# Mutating a minibinder against a ferritin-like protein

Our target was a bacterial protein containing a ferritin-like diiron domain. Its site was a long, mostly helical surface where aromatic patches lay among charged side chains.

Here is the target: MSKYAGTETEENLKKAFAGESQARNKYTYFASAARKNGFVQIANIFEETANQEKEHAKMWFKELLGIGTLEENLTDAAQGENI

And here is the starting binder, with 94 residues and three helices: MSLKEIAKEALDILFDLMEIKAKADFELIREVYGKDDEEEGEKIEAEEAEIIERLKSERELLKDFIENLDDDQLKRLIKLLKEAIEALEEIIYN

Nobody measured binding here: every structure and outcome came from computational prediction. Each variant was made from the baseline, the best binder so far, and its mutations were carried forward only if it did better.

## Asp25 to Ser, Arg54 to Tyr

Let's begin on the binder's first helix, where Asp25 sat near target Glu20 and Glu53. On the second, Arg54 formed a salt bridge with target Glu48. Predicted binding showed a gain over the start, making this variant the baseline. Ser25 hydrogen-bonded to target Glu20, which also paired with binder Lys21, while Tyr54 lay against target Ile45 and Glu48. Relief of charge repulsion plausibly contributed, though neither mutation was tested alone.

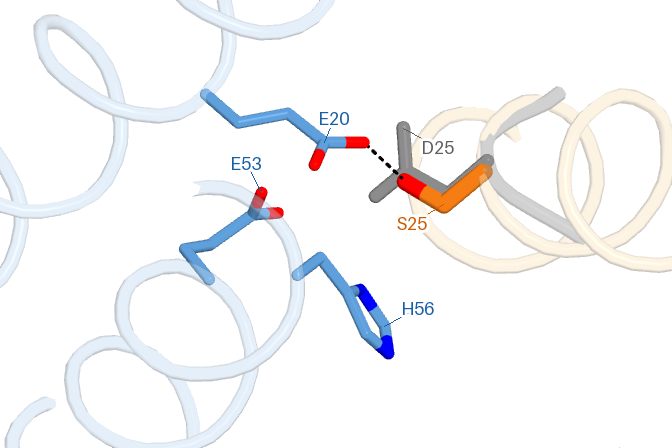
Asp25 to Ser, with the old side chain gray, the new one orange, and target Glu20, Glu53 and His56 blue. Only one of the repeated predictions is pictured each time, with dashes for its possible hydrogen bonds; the text follows the consensus of the predictions, so the two can differ.

## Lys21 to Pro, Arg76 to Met, Ile91 to Met

Binder Lys21 bridged target Glu20 and Glu53, Arg76 hydrogen-bonded to target Asn37, and Ile91 touched target Ala23 and Lys26. The predicted effect on binding was unfavorable. Both methionines found contacts, but Pro21 lost the salt bridges and may have strained its helix.

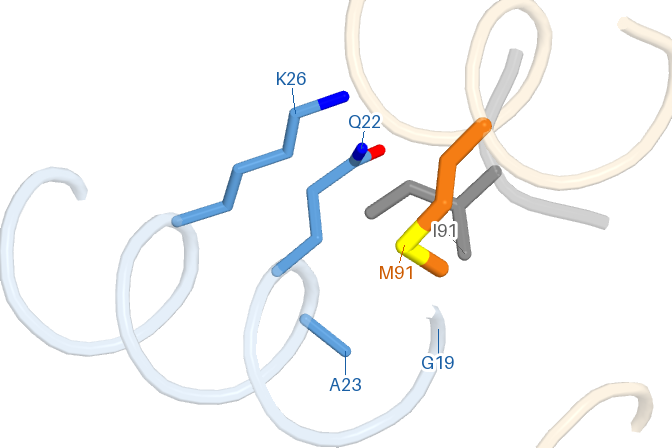
Ile91 to Met, beside target Gly19, Gln22, Ala23 and Lys26.

## Ile51 to Ala, Lys56 to Glu, Glu58 to Tyr

Binder Ile51 rested on target Gln52 and Glu58 on target Ile45, while Lys56 had no lasting partner. These mutations left the modelled hold looser. Tyr58 still reached target Ile45, but Ala51 lost contact, so reduced packing may have mattered.

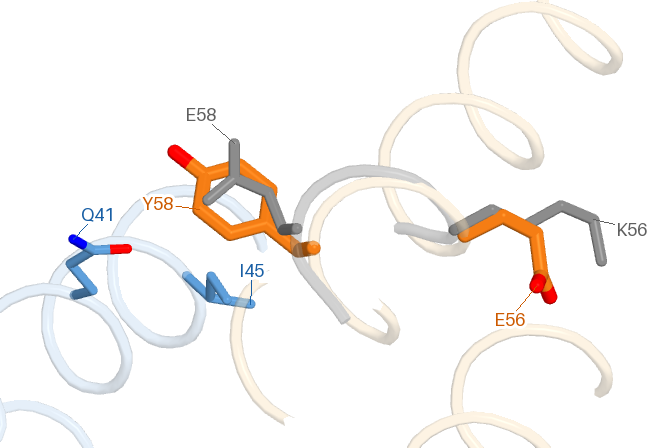
Glu58 to Tyr and Lys56 to Glu, with target Gln41 and Ile45.

## Ile29 to Lys, Leu62 to Gln, Ala87 to Gly

Binder Ile29 touched target His56, Met59 and Trp60; Leu62 met target Gln41, Ile42 and Ile45; and Ala87 met target Phe30. Computed binding improved, and all three mutations entered the baseline. Lys29 and Gln62 kept most of those partners. The Gly87 backbone hydrogen-bonded to target Lys26, and binder Glu31 to target Thr9, perhaps outweighing the lost packing.

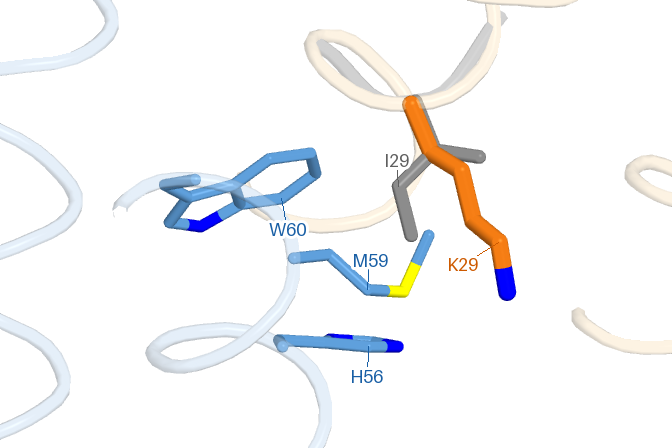
Ile29 to Lys, beside target His56, Met59 and Trp60.

## Glu31 to His, Ala84 to Leu

Binder Glu31 had that bond to target Thr9, and Ala84 lay against target Phe30. The mutations were predicted to harm binding. His31 kept the bond and Leu84 added target Phe46, but binder Gly87 lost its backbone bond. The bulkier leucine may have displaced the third helix.

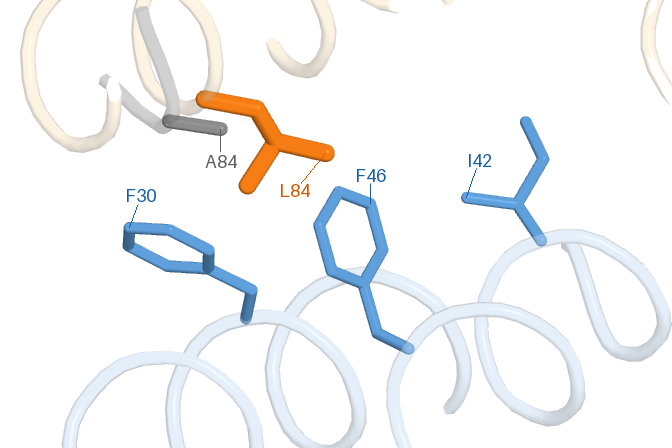
Ala84 to Leu, with target Phe30, Ile42 and Phe46.

## Ser25 to Phe, Glu90 to Asp

Binder Ser25 hydrogen-bonded to target Glu20, and Glu90 paired with target Lys26. The predicted hold stayed about as it was. Phe25 reached target His56, Met59 and Trp60, and Asp90 kept the salt bridge. The new packing may have been offset by lost bonds to target Glu20.

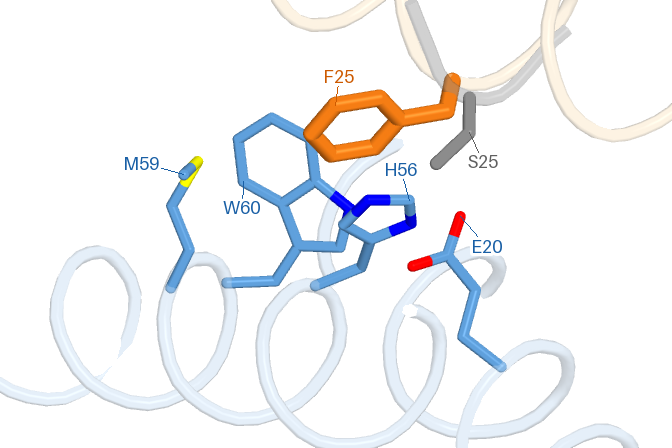
Ser25 to Phe, among target Glu20, His56, Met59 and Trp60.

## Leu28 to Met, Leu69 to Met, Glu90 to Gln

Binder Leu28 contacted target Asn12, Leu13 and Trp60, the loop's Leu69 grazed target Phe39, and Glu90 bridged to target Lys26. Modelled binding came out roughly level with the baseline. Met28 added target Ala16 and Met69 settled against target Phe39, possibly compensating for Gln90 making a hydrogen bond in place of the salt bridge.

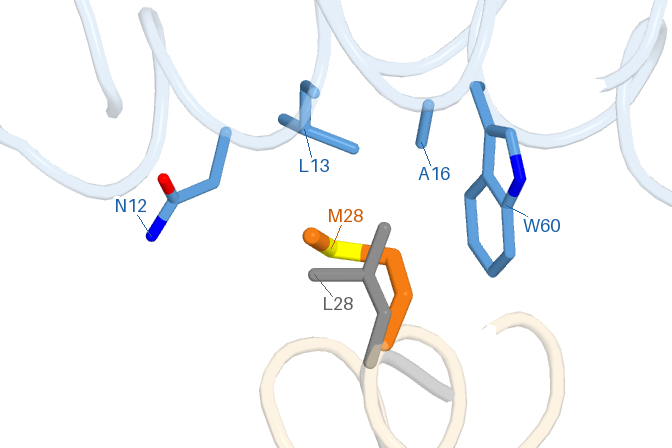
Leu28 to Met, with target Asn12, Leu13, Ala16 and Trp60.

## Lys21 to His, Glu31 to Ser, Leu77 to Phe

Binder Lys21 paired with target Glu20 and Glu53, Glu31 bonded to target Thr9, and Leu77 touched target Phe39. The computed effect on binding was essentially null. His21 hydrogen-bonded to target Glu53, Ser31 lost contact, and Phe77 added target Ile42. Extra nonpolar contact may have balanced the polar losses.

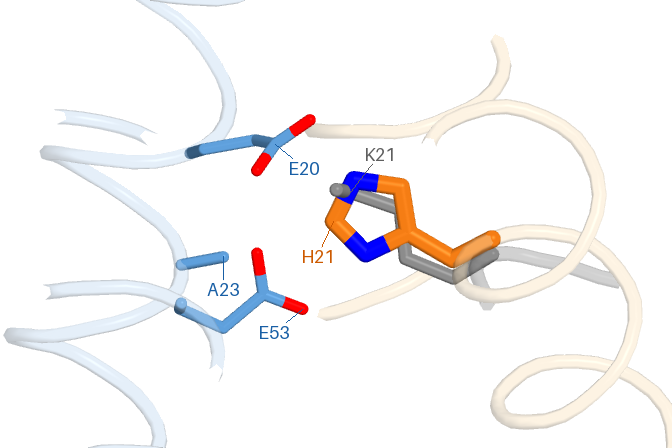
Lys21 to His, near target Glu20, Ala23 and Glu53.

## Phe15 to Ile, Lys29 to Tyr, Leu80 to Ser

Binder Phe15 covered target Ile45, Lys29 lay along target Met59 and Trp60, and Leu80 met target Ala33 and Ala34. The expected hold became far looser. Tyr29 kept its partners, but Ile15 lost contact and Ser80 only brushed target Asn37. Uncovering two nonpolar patches was a likely cause.

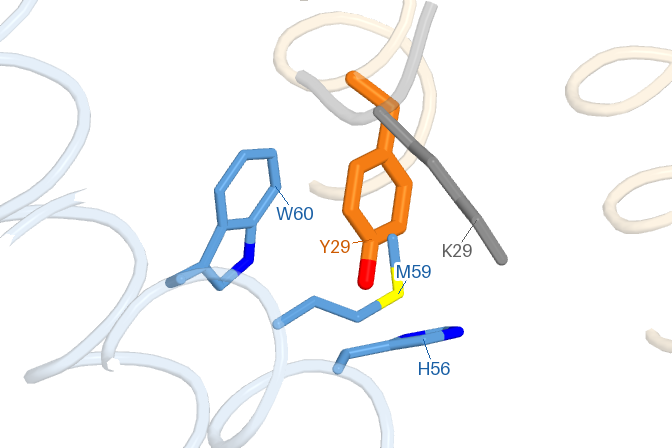
Lys29 to Tyr, beside target His56, Met59 and Trp60.

## Leu80 to Arg, Glu83 to Ile, Glu90 to Asp

On the binder's third helix, Leu80 covered target Ala33 and Ala34, Glu83 skimmed target Phe30, and Glu90 paired with target Lys26. Predicted binding was near parity with the baseline. Ile83 and Asp90 made only marginal contacts. Arg80 lay against target Ala33 and Asn37, its long chain perhaps standing in for leucine.

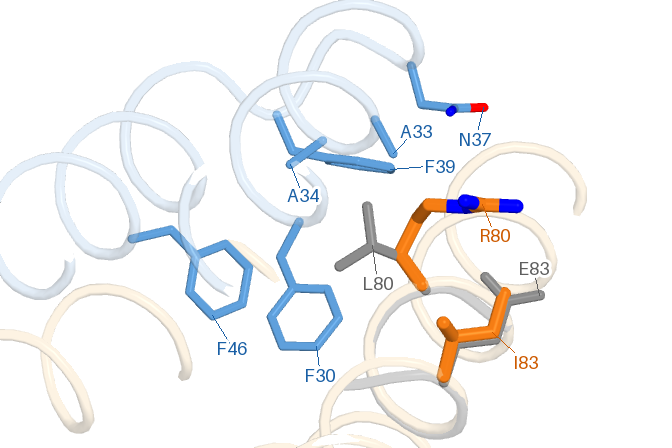
Leu80 to Arg and Glu83 to Ile, near target Phe30, Ala33, Ala34 and Asn37.

## Phe26 to Thr, Phe65 to Gln, Arg76 to Glu

Binder Phe26 leaned on target His56 and Phe65 on target Phe39, while Arg76 hardly reached target Asn37 and Phe39. The modelled effect on binding was unfavorable. Glu76 remained peripheral, and both Thr26 and Gln65 disengaged, suggesting that lost aromatic packing was costly.

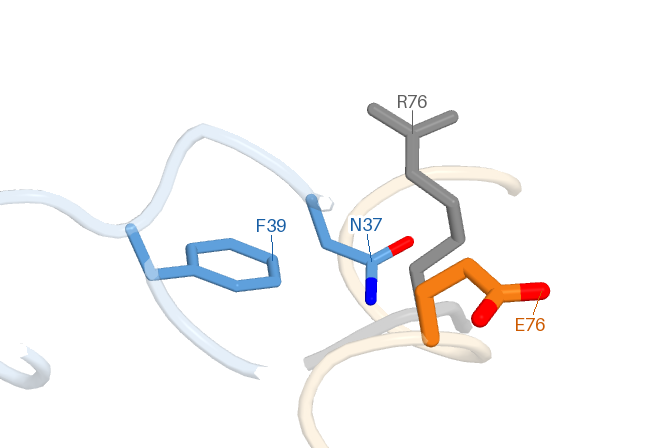
Arg76 to Glu, with target Asn37 and Phe39.

## Lys21 to His, Leu28 to Trp, Ile51 to Leu

Recall that binder Lys21 bridged target Glu20 and Glu53, Leu28 met target Asn12, Leu13 and Trp60, and Ile51 touched target Gln52. This combination left the predicted grip much weaker. His21 contacted target Tyr27 and Glu53, Leu51 kept its partner, and Trp28 retained only target Asn12. Since His21 had been tolerated in other company, an oversized Trp28 was the likelier cause.

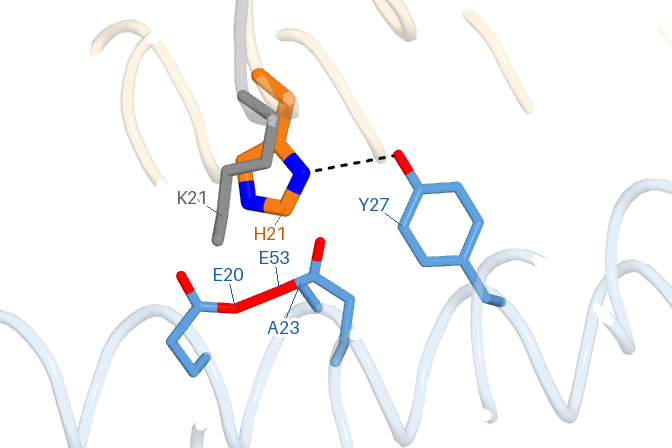
Lys21 to His, among target Glu20, Ala23, Tyr27 and Glu53.

## Leu14 to Val, Tyr54 to Met, Phe65 to Trp

Binder Leu14 touched target Phe46, Tyr54 by now only grazed target Ile45 and Glu48, and Phe65 met target Phe39. Computed binding showed a loss against the baseline. Val14 kept its partner, Met54 brushed target Gln52, and Trp65 added target Ile42. Those contacts offered no clear explanation.

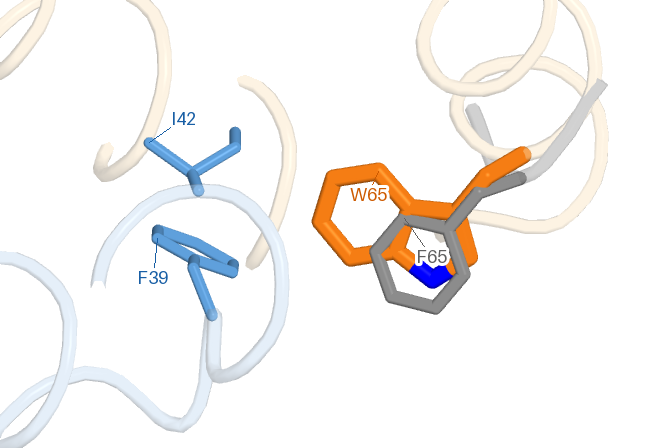
Phe65 to Trp, beside target Phe39 and Ile42.

## Phe15 to Tyr, Leu28 to Tyr, Tyr33 to Glu

Binder Phe15 covered target Ile45, and Leu28 and Tyr33 shared target Trp60. Tyr33 also touched target Met59 and hydrogen-bonded to target Glu63. The predicted effect on binding was strongly unfavorable. The binder could not be placed reliably, so there were no new contacts to interpret. Crowding by Tyr28, or repulsion between Glu33 and target Glu63, remained conjecture.

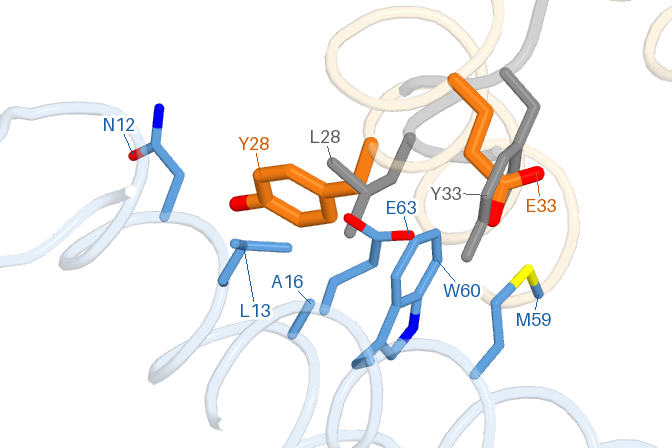
Leu28 to Tyr and Tyr33 to Glu, with target Asn12, Leu13, Met59, Trp60 and Glu63.

## Met18 to Leu, Tyr33 to Asn, Ile51 to Met

Binder Met18 spanned target Tyr27, Phe46 and Thr49; Tyr33 covered target Met59, Trp60 and Glu63; and Ile51 met target Gln52. The modelled hold loosened greatly. Met51 added target Thr49, but Leu18 kept only target Tyr27, and Asn33 scarcely reached its neighbours. The shorter side chains probably left both patches underfilled.

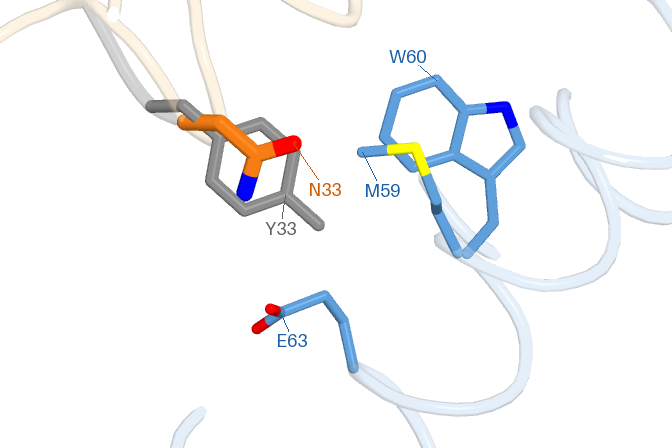
Tyr33 to Asn, near target Met59, Trp60 and Glu63.

## Leu28 to Pro, Glu58 to Leu, Leu69 to Ile

Binder Leu28 touched target Asn12, Leu13 and Trp60, Glu58 contacted target Gln41 and Ile45, and Leu69 skimmed target Phe39. Predicted binding roughly matched the baseline. Pro28 sat against target Ala16 and Trp60, Leu58 kept target Ile45, and Ile69 stayed marginal. Proline often disrupts helices, but the retained packing may have sufficed.

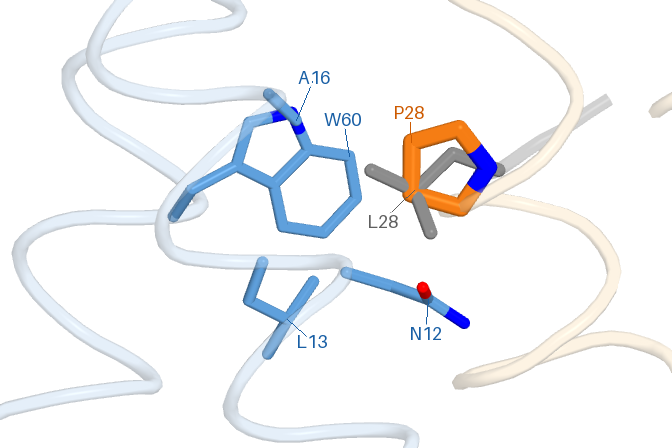
Leu28 to Pro, with target Asn12, Leu13, Ala16 and Trp60.

## Met18 to Trp, Leu28 to Ile, Gly87 to Glu

Binder Met18 lay among target Tyr27, Phe46 and Thr49, and Leu28 among target Asn12, Leu13 and Trp60, while Gly87 bonded to target Lys26. The computed effect on binding was adverse. Trp18 gained contacts, but Ile28 kept only target Trp60, and Glu87 took over target Lys26 from binder Glu90. Those losses may have outweighed the gains.

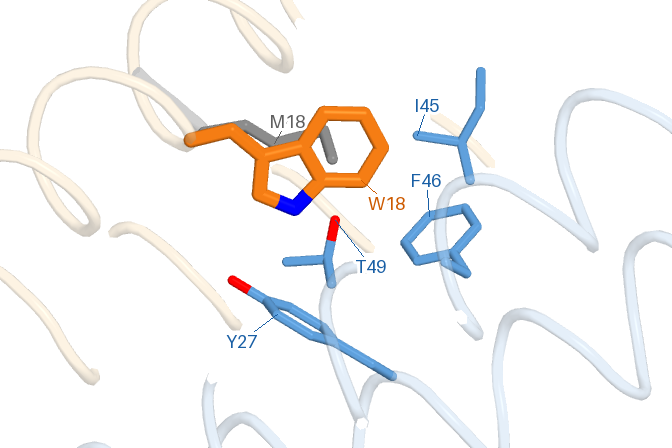
Met18 to Trp, among target Tyr27, Ile45, Phe46 and Thr49.

## Ser25 to Phe, Tyr54 to Lys, Glu83 to Asp

Binder Ser25 bonded to target Glu20, Tyr54 grazed target Ile45 and Glu48, and Glu83 brushed target Phe30. The predicted hold grew tighter, and all three mutations were kept. Phe25 covered target His56, Met59 and Trp60, Lys54 formed a salt bridge with target Glu48, and Asp83 stayed peripheral. Phe25 had brought no gain alongside Asp90, so the new bridge may have tipped the balance, though no variant isolated it.

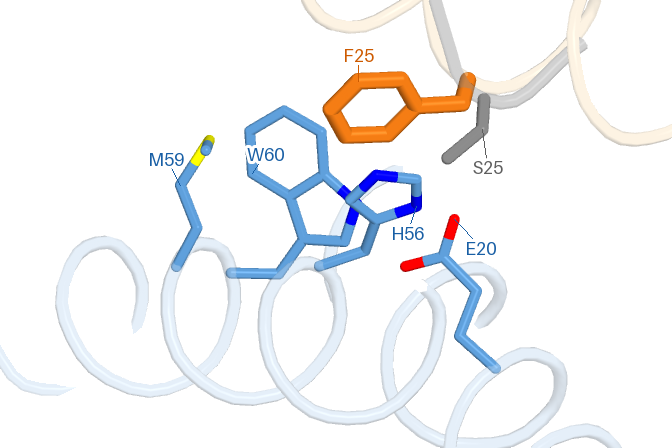
Ser25 to Phe, beside target Glu20, His56, Met59 and Trp60.

## What the target asked of a binder

That last variant was the best overall, predicted to bind far better than the start. Its net mutations were Asp25 to Phe, Ile29 to Lys, Arg54 to Lys, Leu62 to Gln, Glu83 to Asp and Ala87 to Gly.

Here is its sequence: MSLKEIAKEALDILFDLMEIKAKAFFELKREVYGKDDEEEGEKIEAEEAEIIEKLKSERELQKDFIENLDDDQLKRLIKLLKDAIEGLEEIIYN

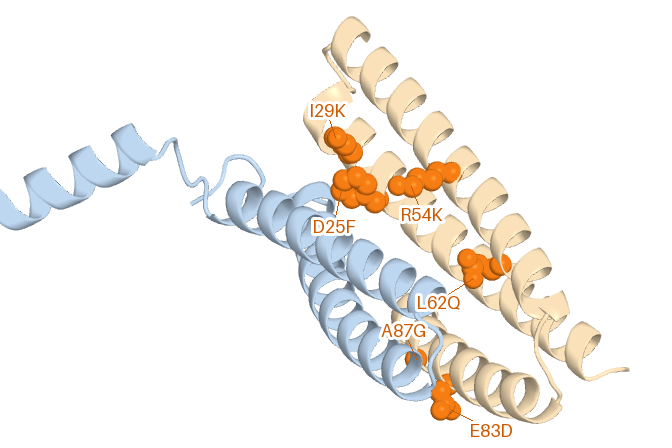
The final complex, with the target pale blue, the binder pale orange, and side chains that differ from the start as orange spheres.

So what should we take away? Mutations always came in groups, so these lessons are inferences. The predictions favored covering the patch around target Trp60 with aromatics at binder positions 25 and 33 and a modest nonpolar side chain, such as leucine, at 28. Further along, they favored keeping binder Leu14, Phe15 and Met18 against target Phe46, Ile45 and Thr49, binder Phe65 on target Phe39, and a long side chain at binder position 80. Near target Phe30, small residues suited binder positions 84 and 87.

For charge, they favored a positive side chain at binder position 54 facing target Glu48, and no acid at binder position 25 beside target Glu20 and Glu53. The binder changes to avoid most were those accompanying the largest predicted losses: large aromatics at 28, short polar residues at 33 or 80, and replacement of Phe15 or Met18.